The binder covers a mixed surface on a flagellar operon protein from Eubacteriales. Positively charged side chains project from a helix and nearby loops, beside strands that expose leucine, valine and isoleucine. The binder is an antibody Fv with a heavy chain (HC) and a light chain (LC), each numbered sequentially rather than by an antibody scheme.

Target sequence: MGGSFNQVLTQKLAGDLKFSQHARERLKSRNIELSSTDMNNIQNAVNKAREKGARDSLILMPDLALVVSIKNNTVITAVDGQHLKENIFTNIDSAVIV

Starting design: VH: QVQLQESGAEVMKPGASVKISCKATGYFSDYYTDEWVKQRPGHGLEWIGEIDLDNLNTYYNEKFKGKATFTADTSSNTAYMQLSSLTSEDSAVYYCARNEDIDTYWGQGTTLTVSS VL: DIELTQSPATLSVTPGDSVSLSCRASQSVELQLHWYQQKSHESPRLLIKYAFIRDSGIPSRFSGSGSGTDFTLSINSVETEDFGMYFCQQSFKDPLTFGGGTKLEIK

Folding the sequences together gives this model.
């Protein structure tokens, strides 16, 4: 039977995610490269947030978080992981973890 | 650092229109938005809406559609909010706030008094 | 619209006390919950963003916790400059909404 129409449409929409210059500079300064798997997970999280009607989302990764504008389909910045490590176990209940 | 300077206090008659400005200095991001917030005693803080300053899209709280109109002059880094058909319910302090990265900067506030 | 309910409405404390302020959302806002301080005749000042991240220049005595619908701002050893109003604000869905505030005042 092959993949569903919704799955194909979702993958095409996931290819539209943009990174601001600031976000790219933050990732570069931390020597972070996002794998194709990371990108797929981020894009799936963005699509889920859009389905919920969210305007923005904080997407959590092991050593950083991405702030994403759902309205503009744009990663705005990356947040330093020092504060995240101390708070991830006590504050993560409903955020998207990738 | 971003600094926001709003236009000065206004005293207006009912039925008039007013345009409040918000001038930004010192920003470097390629992505930012300006938010507009109303504050009245006893009513707390109310979000009026926002303007995305890289594409000029506007988003309004339904409560303020038809009341508020956002524009911007990106060459002067100035955002504007026009309030139309003023009534005493529009008497408030109006703030602009700029989201740049994950930081938020606030203007000093513009006091609007609408009196008959 | 997402309603944010803050409690208590007023906290009367002595400098040096530690306090917790509550913000409850009518539906999940995930981590998109922010805390502001506002002193009389001043603009709001961002304290905590995304539930737990201190804004630049905010003293470490301020901390935030929570996710989803229940959030807490904690002030460890309140100082005299901390008295004023505290608001939570959600950025999860339009329209953005604010809580009614908690007044922190000297006992």
């Amino acid at each position: 039977m092959g993949g569903s129409f919704n799955q194909v449409l979702t993958q095409k929409l996931a290819g539209d995610l943009k990174f601001s210059q600031h976000a790219r500079e933050r990732l570069k300064s931390r020597n972070i490269e996002l794998s194709s798997t990371d990108m797929n997970n981020i894009q799936n999280a963005v699509n889920k947030a859009r389905e919920k009607g969210a305007r923005d989302s904080l997407i959590l990764m092991p050593d950083l978080a991405l702030v994403v504008s759902i309205k503009n389909n744009t990663v705005i910045t990356a947040v330093d992981g020092q504060h995240l490590k101390e708070n991830i176990f006590t504050n993560i209940d409903s955020a998207v973890i990738v | 650092q971003v600094q926001l300077q709003e236009s000065g206090a206004e005293v207006m008659k009912p039925g008039a229109s007013v345009k409040i400005s918000c001038k930004a200095t010192g920003y470097f991001s390629d992505y930012y938005t300006d938010e507009w917030v109303k504050q009245r005693p006893g009513h707390g803080l109310e979000w009026i809406g926002e303007i995305d300053l890289d594409n000029l899209n506007t988003y309004y709280n339904e409560k303020f559609k038809g009341k508020a109109t956002f524009t911007a002059d990106t060459s002067s880094n100035t955002a504007y909010m026009q309030l139309s058909s003023l009534t005493s319910e529009d008497s408030a302090v109006y703030y602009c706030a700029r989201n740049e990265d994950i930081d938020t900067y606030w203007g000093q506030g513009t006091t609007l008094t609408v009196s008959s | 619209d997402i309603e944010l309910t803050q409690s208590p409405a007023t906290l009367s404390v002595t400098p040096g006390d530690s306090v917790s302020l509550s913000c409850r959302a009518s539906q999940s806002v995930e981590l998109q919950l922010h805390w502001y301080q506002q002193k009389s005749h001043e603009s709001p000042r961002l304290l905590i963003k995304y539930a737990f991240i201190r804004d630049s220049g905010i003293p470490s005595r301020f901390s935030g916790s929570g996710s989803g619908t229940d959030f807490t701002l904690s002030i460890n050893s309140v100082e005299t400059e901390d008295f004023g109003m505290y608001f939570c604000q959600q950025s999860f869905k339009d329209p953005l909404t604010f809580g009614g505030g908690t007044k922190l005042e000297i006992k």

All structures and outcomes here are computed predictions, and none has been tested in the laboratory.

## Round 1

Q: What happens when the starting design takes LC F92R and LC K93D?

A: The pair is predicted to diminish binding. Originally, LC Phe92 lies against target Lys52 and Ala54 and makes a backbone hydrogen bond with Arg55, while LC Lys93 bonds to the Lys52 backbone and touches Gly53. The variant cannot be placed reliably. An arginine beside target Lys52 and Arg55 may be repelled, though either change could be responsible.

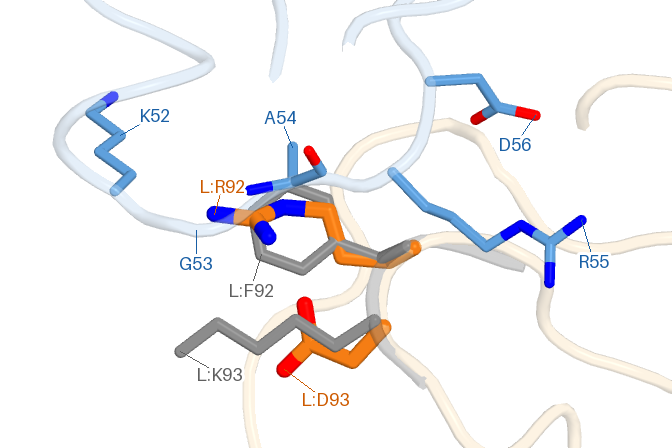
LC F92R and K93D near target Lys52, Ala54 and Arg55, with old side chains gray, new ones orange and target residues blue. Here and below, any dashes link polar atoms that lie close in one sampled model; the text goes by what most predictions agree on, which may be fewer bonds.

## Round 2

Q: How does LC F52N fare on its own?

A: It is predicted to diminish binding relative to the starting design. LC Phe52, in CDR-L2, rests on target Leu84, Asn87 and Asn91, and with asparagine there the binding position becomes uncertain. A small polar amide probably cannot cover Leu84 as the broad nonpolar ring does.

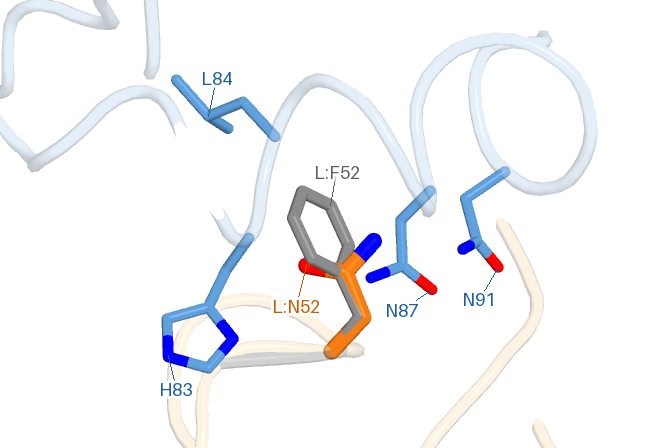
LC F52N, overlaid on the earlier design's pose, near target Leu84, Asn87 and Asn91.

## Round 3

Q: What about HC D101Q together with LC F52H?

A: This combination is predicted to diminish binding, and no dependable complex emerges. In the starting design, HC Asp101 hydrogen-bonds to target His22 and Thr77. Glutamine is longer and uncharged, while histidine offers target Leu84 a smaller, more polar ring than LC Phe52. The second change echoes round 2, but their effects cannot be separated.

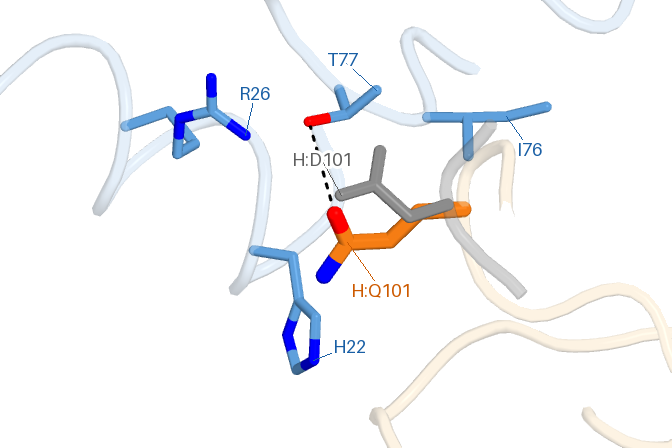
HC D101Q near target His22, Arg26, Ile76 and Thr77.

## Round 4

Q: Where do HC Y59R and LC Y50W lead?

A: They are predicted to diminish binding. HC Tyr59 lies along target Lys71, and LC Tyr50 covers target Leu58 and Val67; the variant's arrangement is unclear. Arginine could put like charges together at Lys71, and tryptophan could be too bulky for the strand surface.

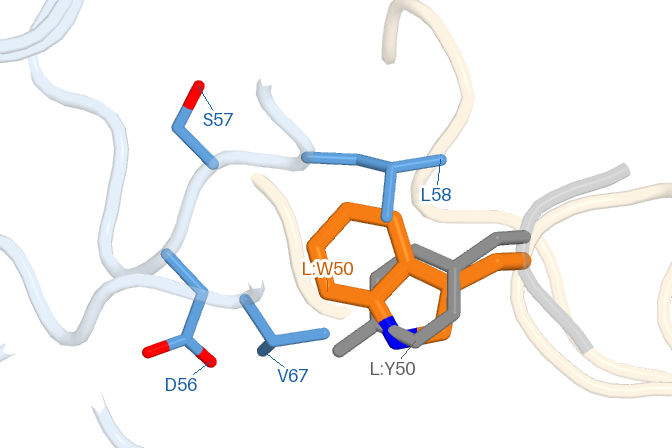
LC Y50W near target Leu58 and Val67.

## Round 5

Q: What follows from HC D52Q, LC Y50V and LC F52L?

A: Again, the changes are predicted to diminish binding. They replace HC Asp52, which hydrogen-bonds to target Asn72, and the LC rings over target Leu58, Val67 and Leu84. Valine and leucine remain nonpolar but offer less surface, which may matter, although the model is too uncertain to show new contacts.

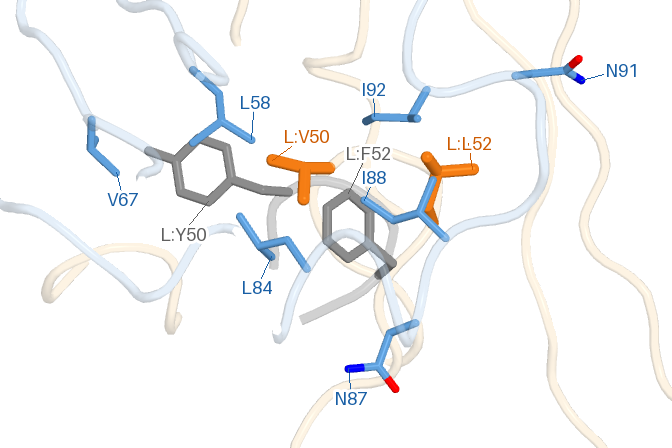
LC F52L and Y50V near target Leu58, Val67, Leu84 and Asn87.

## Round 6

Q: Does shortening an acidic side chain with LC E30D make a difference?

A: Yes, it is predicted to boost binding. LC Asp30, in CDR-L1, keeps the salt bridge that glutamate makes with target Lys52, while LC Leu31 loses contact with target Ala95. The shorter side chain may give up less freedom in forming the bridge, but the contacts alone do not explain the gain. This becomes the best design so far.

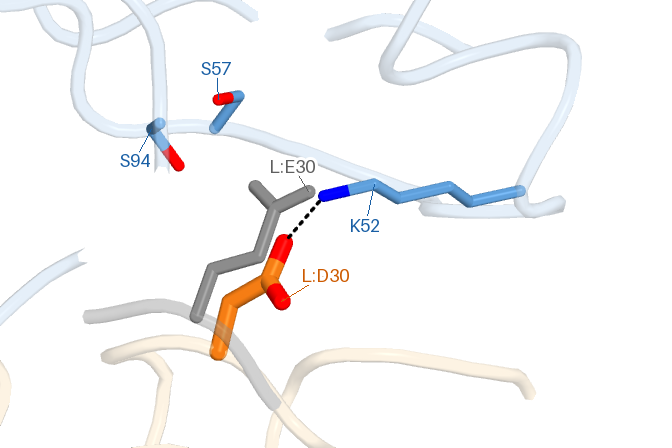
LC E30D near target Lys52, Ser57 and Ser94.

## Round 7

Q: How does that design respond to HC D30S with LC Y50F, F92Y and L96E?

A: The set is predicted to diminish binding, with no trustworthy placement on the target. Beforehand, HC Asp30 bonds to the backbone of target Gln21 and His22. LC Tyr50 touches target Leu58, LC Phe92 meets Lys52 and Ala54, and LC Leu96 lies against Arg55. Glutamate might seem a natural partner for Arg55, but it could crowd the acidic binder residues already there. No single change can be blamed.

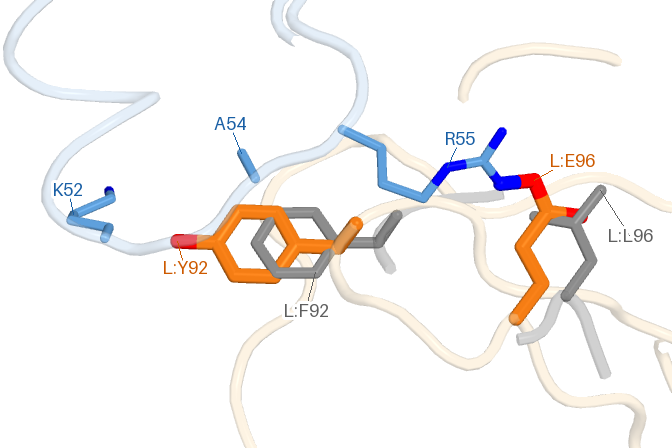
LC F92Y and L96E near target Lys52, Ala54 and Arg55.

## Round 8

Q: What comes of HC D101Y and LC Q32L?

A: Together they are predicted to boost binding. HC Asp101, in CDR-H3, gives up hydrogen bonds to target His22 and Thr77 and a salt bridge with Arg26; tyrosine instead settles against His22 and Ile76. LC Gln32 loses its bond to the target Asp56 backbone, and leucine lies against Asp56 and Ser57.

Nearby, HC Ile102 gains target Thr77, and LC Leu31 takes up target Leu58 as LC Tyr50 leaves it. Close packing may be worth more here than polar bonds, which compete with water. Both changes are carried forward and share the credit.

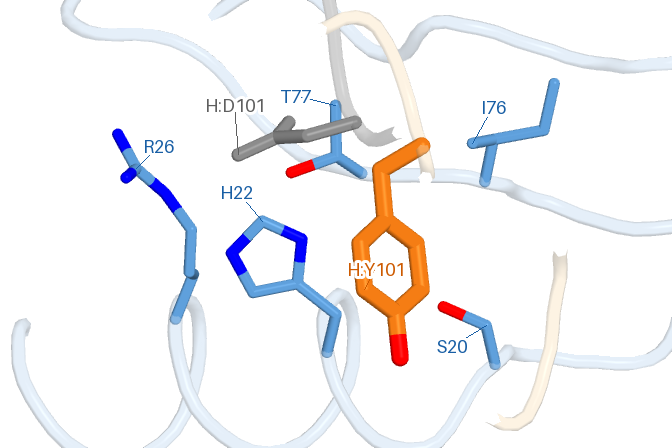
HC D101Y near target His22, Arg26, Ile76 and Thr77.

## Round 9

Q: What does reversing a charge with LC K93E do?

A: It is predicted to leave binding about the same. LC Lys93 bonds to the target Lys52 backbone, whereas glutamate only grazes Gly53 and Arg55. Meanwhile, LC Leu31 picks up target Ile92. That bond seems dispensable, and an acid placed near basic residues brings no evident benefit. The change is not kept.

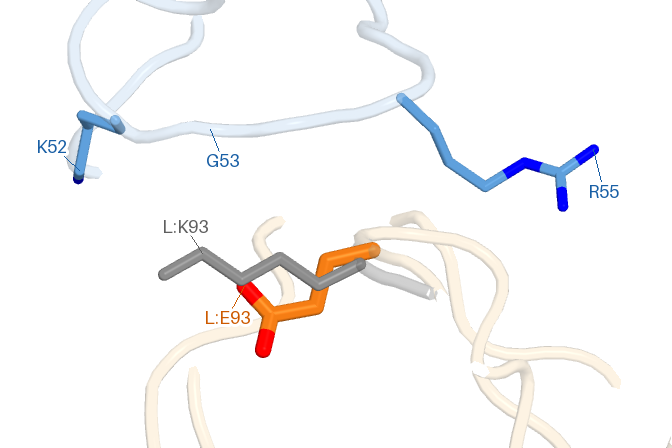
LC K93E near target Lys52, Gly53 and Arg55.

## Round 10

Q: And HC N99I, in CDR-H3?

A: Predicted binding is essentially unchanged. Neither side chain has lasting contact with the target, so the added nonpolar surface probably finds no partner there. HC Tyr31 gains target Thr74 and LC Leu31 gains target Ile92, but the round 8 design remains the best so far.

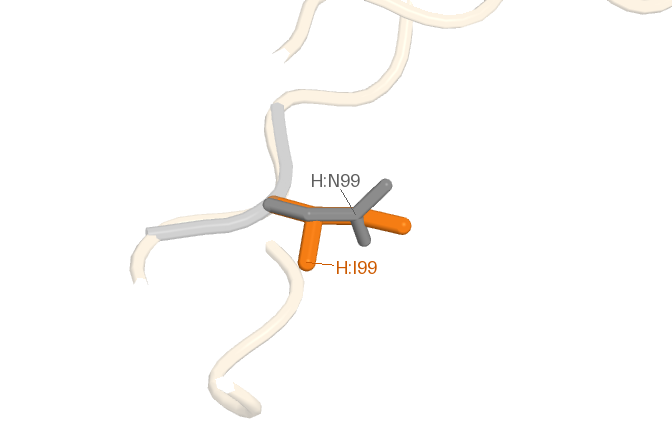
HC N99I, with no target residue close enough to be drawn.

## Round 11

Q: What is the effect of HC Y31R with LC L32S?

A: These changes are predicted to diminish binding. HC Tyr31 hydrogen-bonds to target Ser69 and Asn72 and covers Ile76, while arginine holds no stable contact. At LC position 32, serine trades packing on target Asp56 and Ser57 for a hydrogen bond to Asp56.

LC Tyr50 and Ser91 also gain bonds to Asp56, and LC Lys93 loses its bond to target Lys52. As in round 8, the result suggests that hydrogen bonds do not readily substitute for packing on these strands.

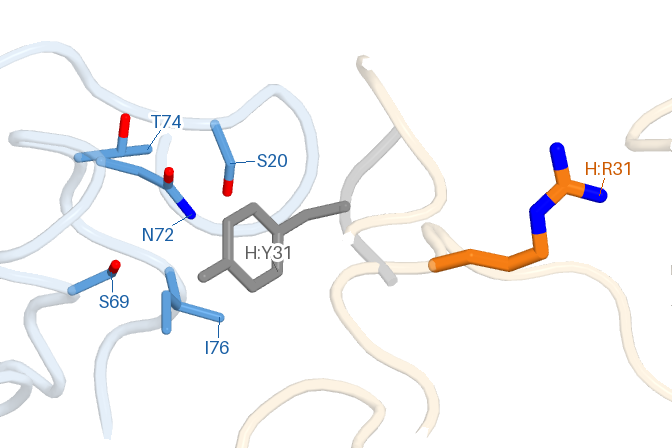
HC Y31R near target Ser69, Asn72 and Ile76.

## Round 12

Q: How do HC E50Q and LC D94E play out?

A: They are predicted to have little net effect on binding. HC Glu50 forms salt bridges with target Arg55 and Lys71, whereas glutamine merely brushes Arg55. However, the longer LC Glu94 bridges both, where aspartate reaches only Arg55. HC Glu35 also engages Arg55, and LC Asp30 bonds to target Ser94. The acidic residues appear able to cover for one another. Neither change is retained.

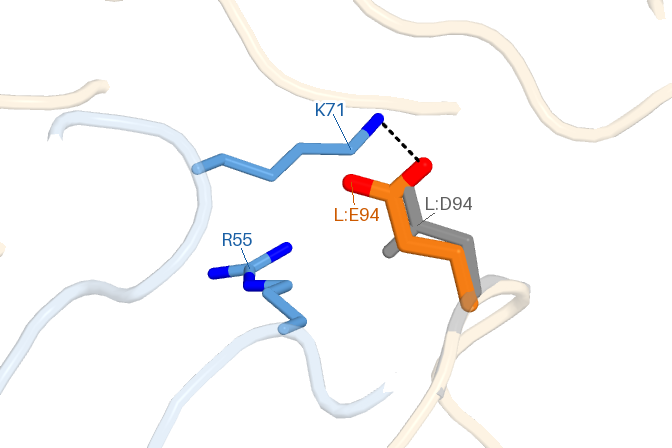
LC D94E near target Arg55 and Lys71.

## Round 13

Q: What results from HC T33L, HC D54N and LC K93R?

A: The trio is predicted to boost binding. HC Leu33 lightly touches target Arg55 and Asn72, where threonine has no regular contact, and HC position 54 stays off the target. LC Arg93 preserves the bond to the target Lys52 backbone.

Elsewhere, HC Glu35 bridges to target Arg55, LC Asp30 bonds to Ser94 and LC Leu31 meets Ile92, while HC Tyr31 loses its bonds to Ser69 and Asn72. Those same gains appear in rounds with no benefit, so the cause is unclear. All three changes enter the best design so far.

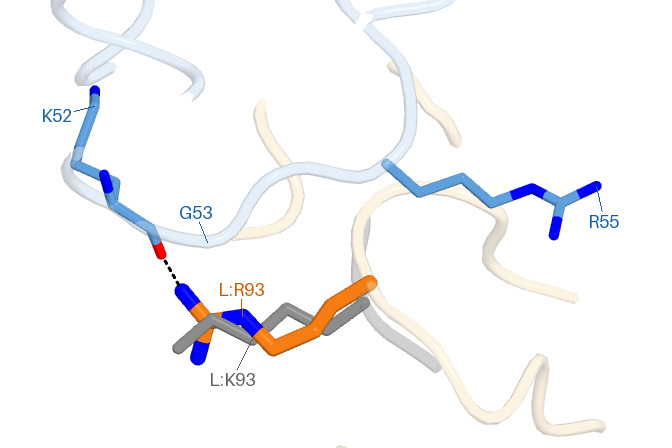
LC K93R near target Lys52, Gly53 and Arg55.

## Round 14

Q: What if HC D30G joins LC S28T, L32W and F92I?

A: The group is predicted to diminish binding sharply, leaving the complex poorly defined. Before the changes, HC Asp30 and LC Ser28 bond to the target backbone at Gln21 and Asn91, respectively. LC Leu32 fits against target Asp56 and Ser57, and LC Phe92 against Ala54. Glycine removes a side chain, tryptophan may overfill its space, and branched isoleucine may disturb the backbone bond from LC position 92 to target Arg55. Any of these could contribute.

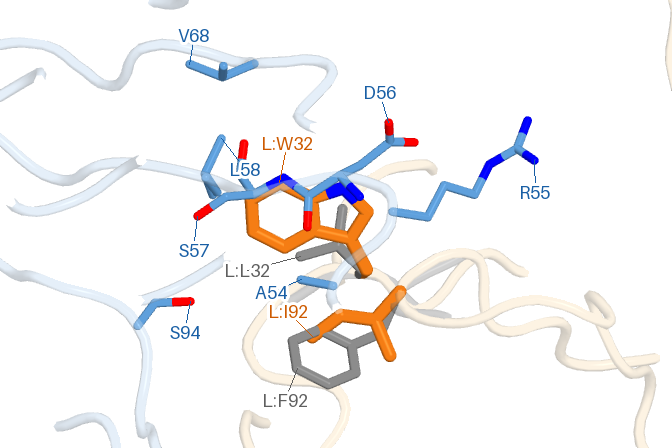
LC L32W and F92I, overlaid on the earlier design's pose, near target Ala54, Arg55, Asp56 and Ser57.

## Round 15

Q: How do HC Y32D, D34M, L56G and E100Q affect the design?

A: They are predicted to boost binding, although none of these positions touches the target consistently before or after. LC Phe52 gains target Asn87, while LC Leu31 loses Leu60 and Phe89, and LC Ser67 also loses Phe89. These shifts do not explain the result; an indirect effect on the shape of the HC loops is possible. All four changes are kept.

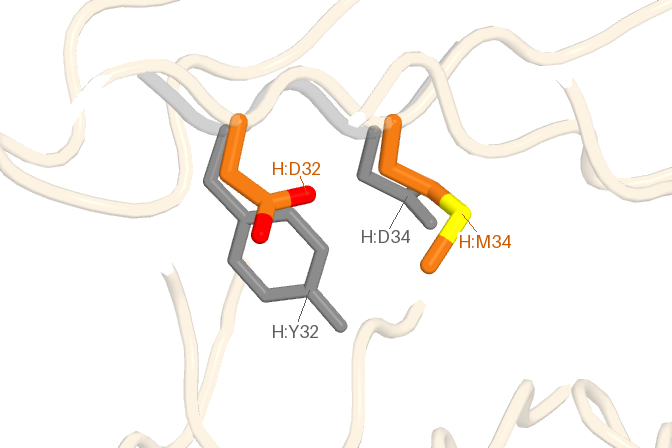
HC Y32D and D34M, with no target residue close enough to be drawn.

## Round 16

Q: What happens with HC Y31I and LC S28Y, R93E and L96Q?

A: These are predicted to diminish binding greatly, and no credible binding position is found. In the best design so far, HC Tyr31 spans target Ser69, Asn72 and Ile76, and LC Ser28 skims Asn91. LC Arg93 bonds to the target Lys52 backbone, and LC Leu96 rests on Arg55. Glutamate at LC position 93 is tolerated in round 9, so suspicion leans toward the other changes, including the loss of the tyrosine ring.

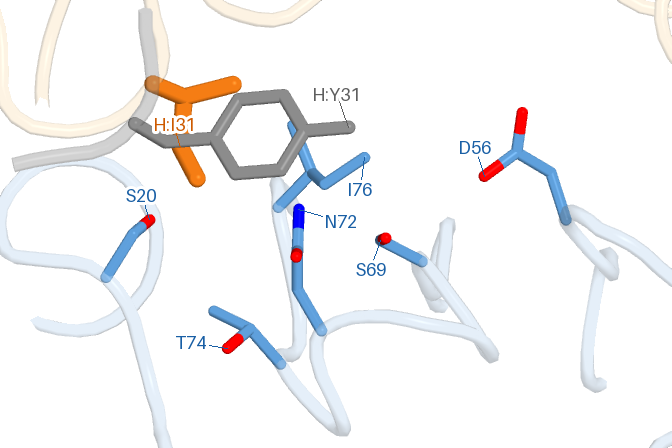
HC Y31I near target Ser69, Asn72 and Ile76.

## The final design

The round 15 design is the best overall, with a confidently modelled interface and far better predicted binding than the start. It carries HC Y32D, T33L, D34M, D54N, L56G, E100Q and D101Y, with LC E30D, Q32L and K93R.

Final design: VH: QVQLQESGAEVMKPGASVKISCKATGYFSDYDLMEWVKQRPGHGLEWIGEIDLNNGNTYYNEKFKGKATFTADTSSNTAYMQLSSLTSEDSAVYYCARNQYIDTYWGQGTTLTVSS VL: DIELTQSPATLSVTPGDSVSLSCRASQSVDLLLHWYQQKSHESPRLLIKYAFIRDSGIPSRFSGSGSGTDFTLSINSVETEDFGMYFCQQSFRDPLTFGGGTKLEIK

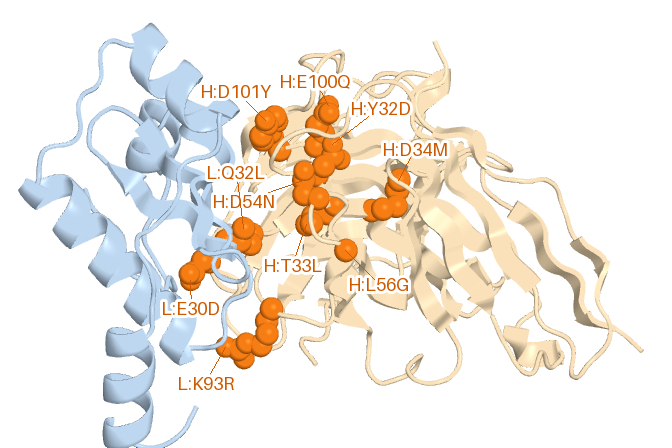
The whole final complex, with the target pale blue, the binder pale orange and side chains that differ from the start as orange spheres.

## What this target wants

The predictions favor acidic partners for target Arg55 and Lys71, supplied by HC Glu35, HC Glu50 and LC Asp94. They also prefer aspartate to glutamate at LC position 30, although its bridge to target Lys52 is not a steady feature of the final model.

Around these charges, they favor aromatic and nonpolar packing. LC Phe52 on target Leu84 has the most direct support. Evidence from combined changes points to HC Tyr31 and Tyr101 on Ile76, LC Leu32 on Asp56 and Ser57, LC Tyr50 on Val67, and LC Phe92 and Leu96 beside Arg55. HC Ile102 and LC Leu31 add nonpolar cover on the strands, and HC Asp30 holds the target Gln21 backbone. LC position 93 tolerates either charge.

The predictions argue against a small polar residue at LC position 52. More tentatively, they discourage removing the other contacting rings, trading strand packing for hydrogen bonds, and putting tryptophan at LC positions 32 or 50 or arginine at HC position 59 or LC position 92.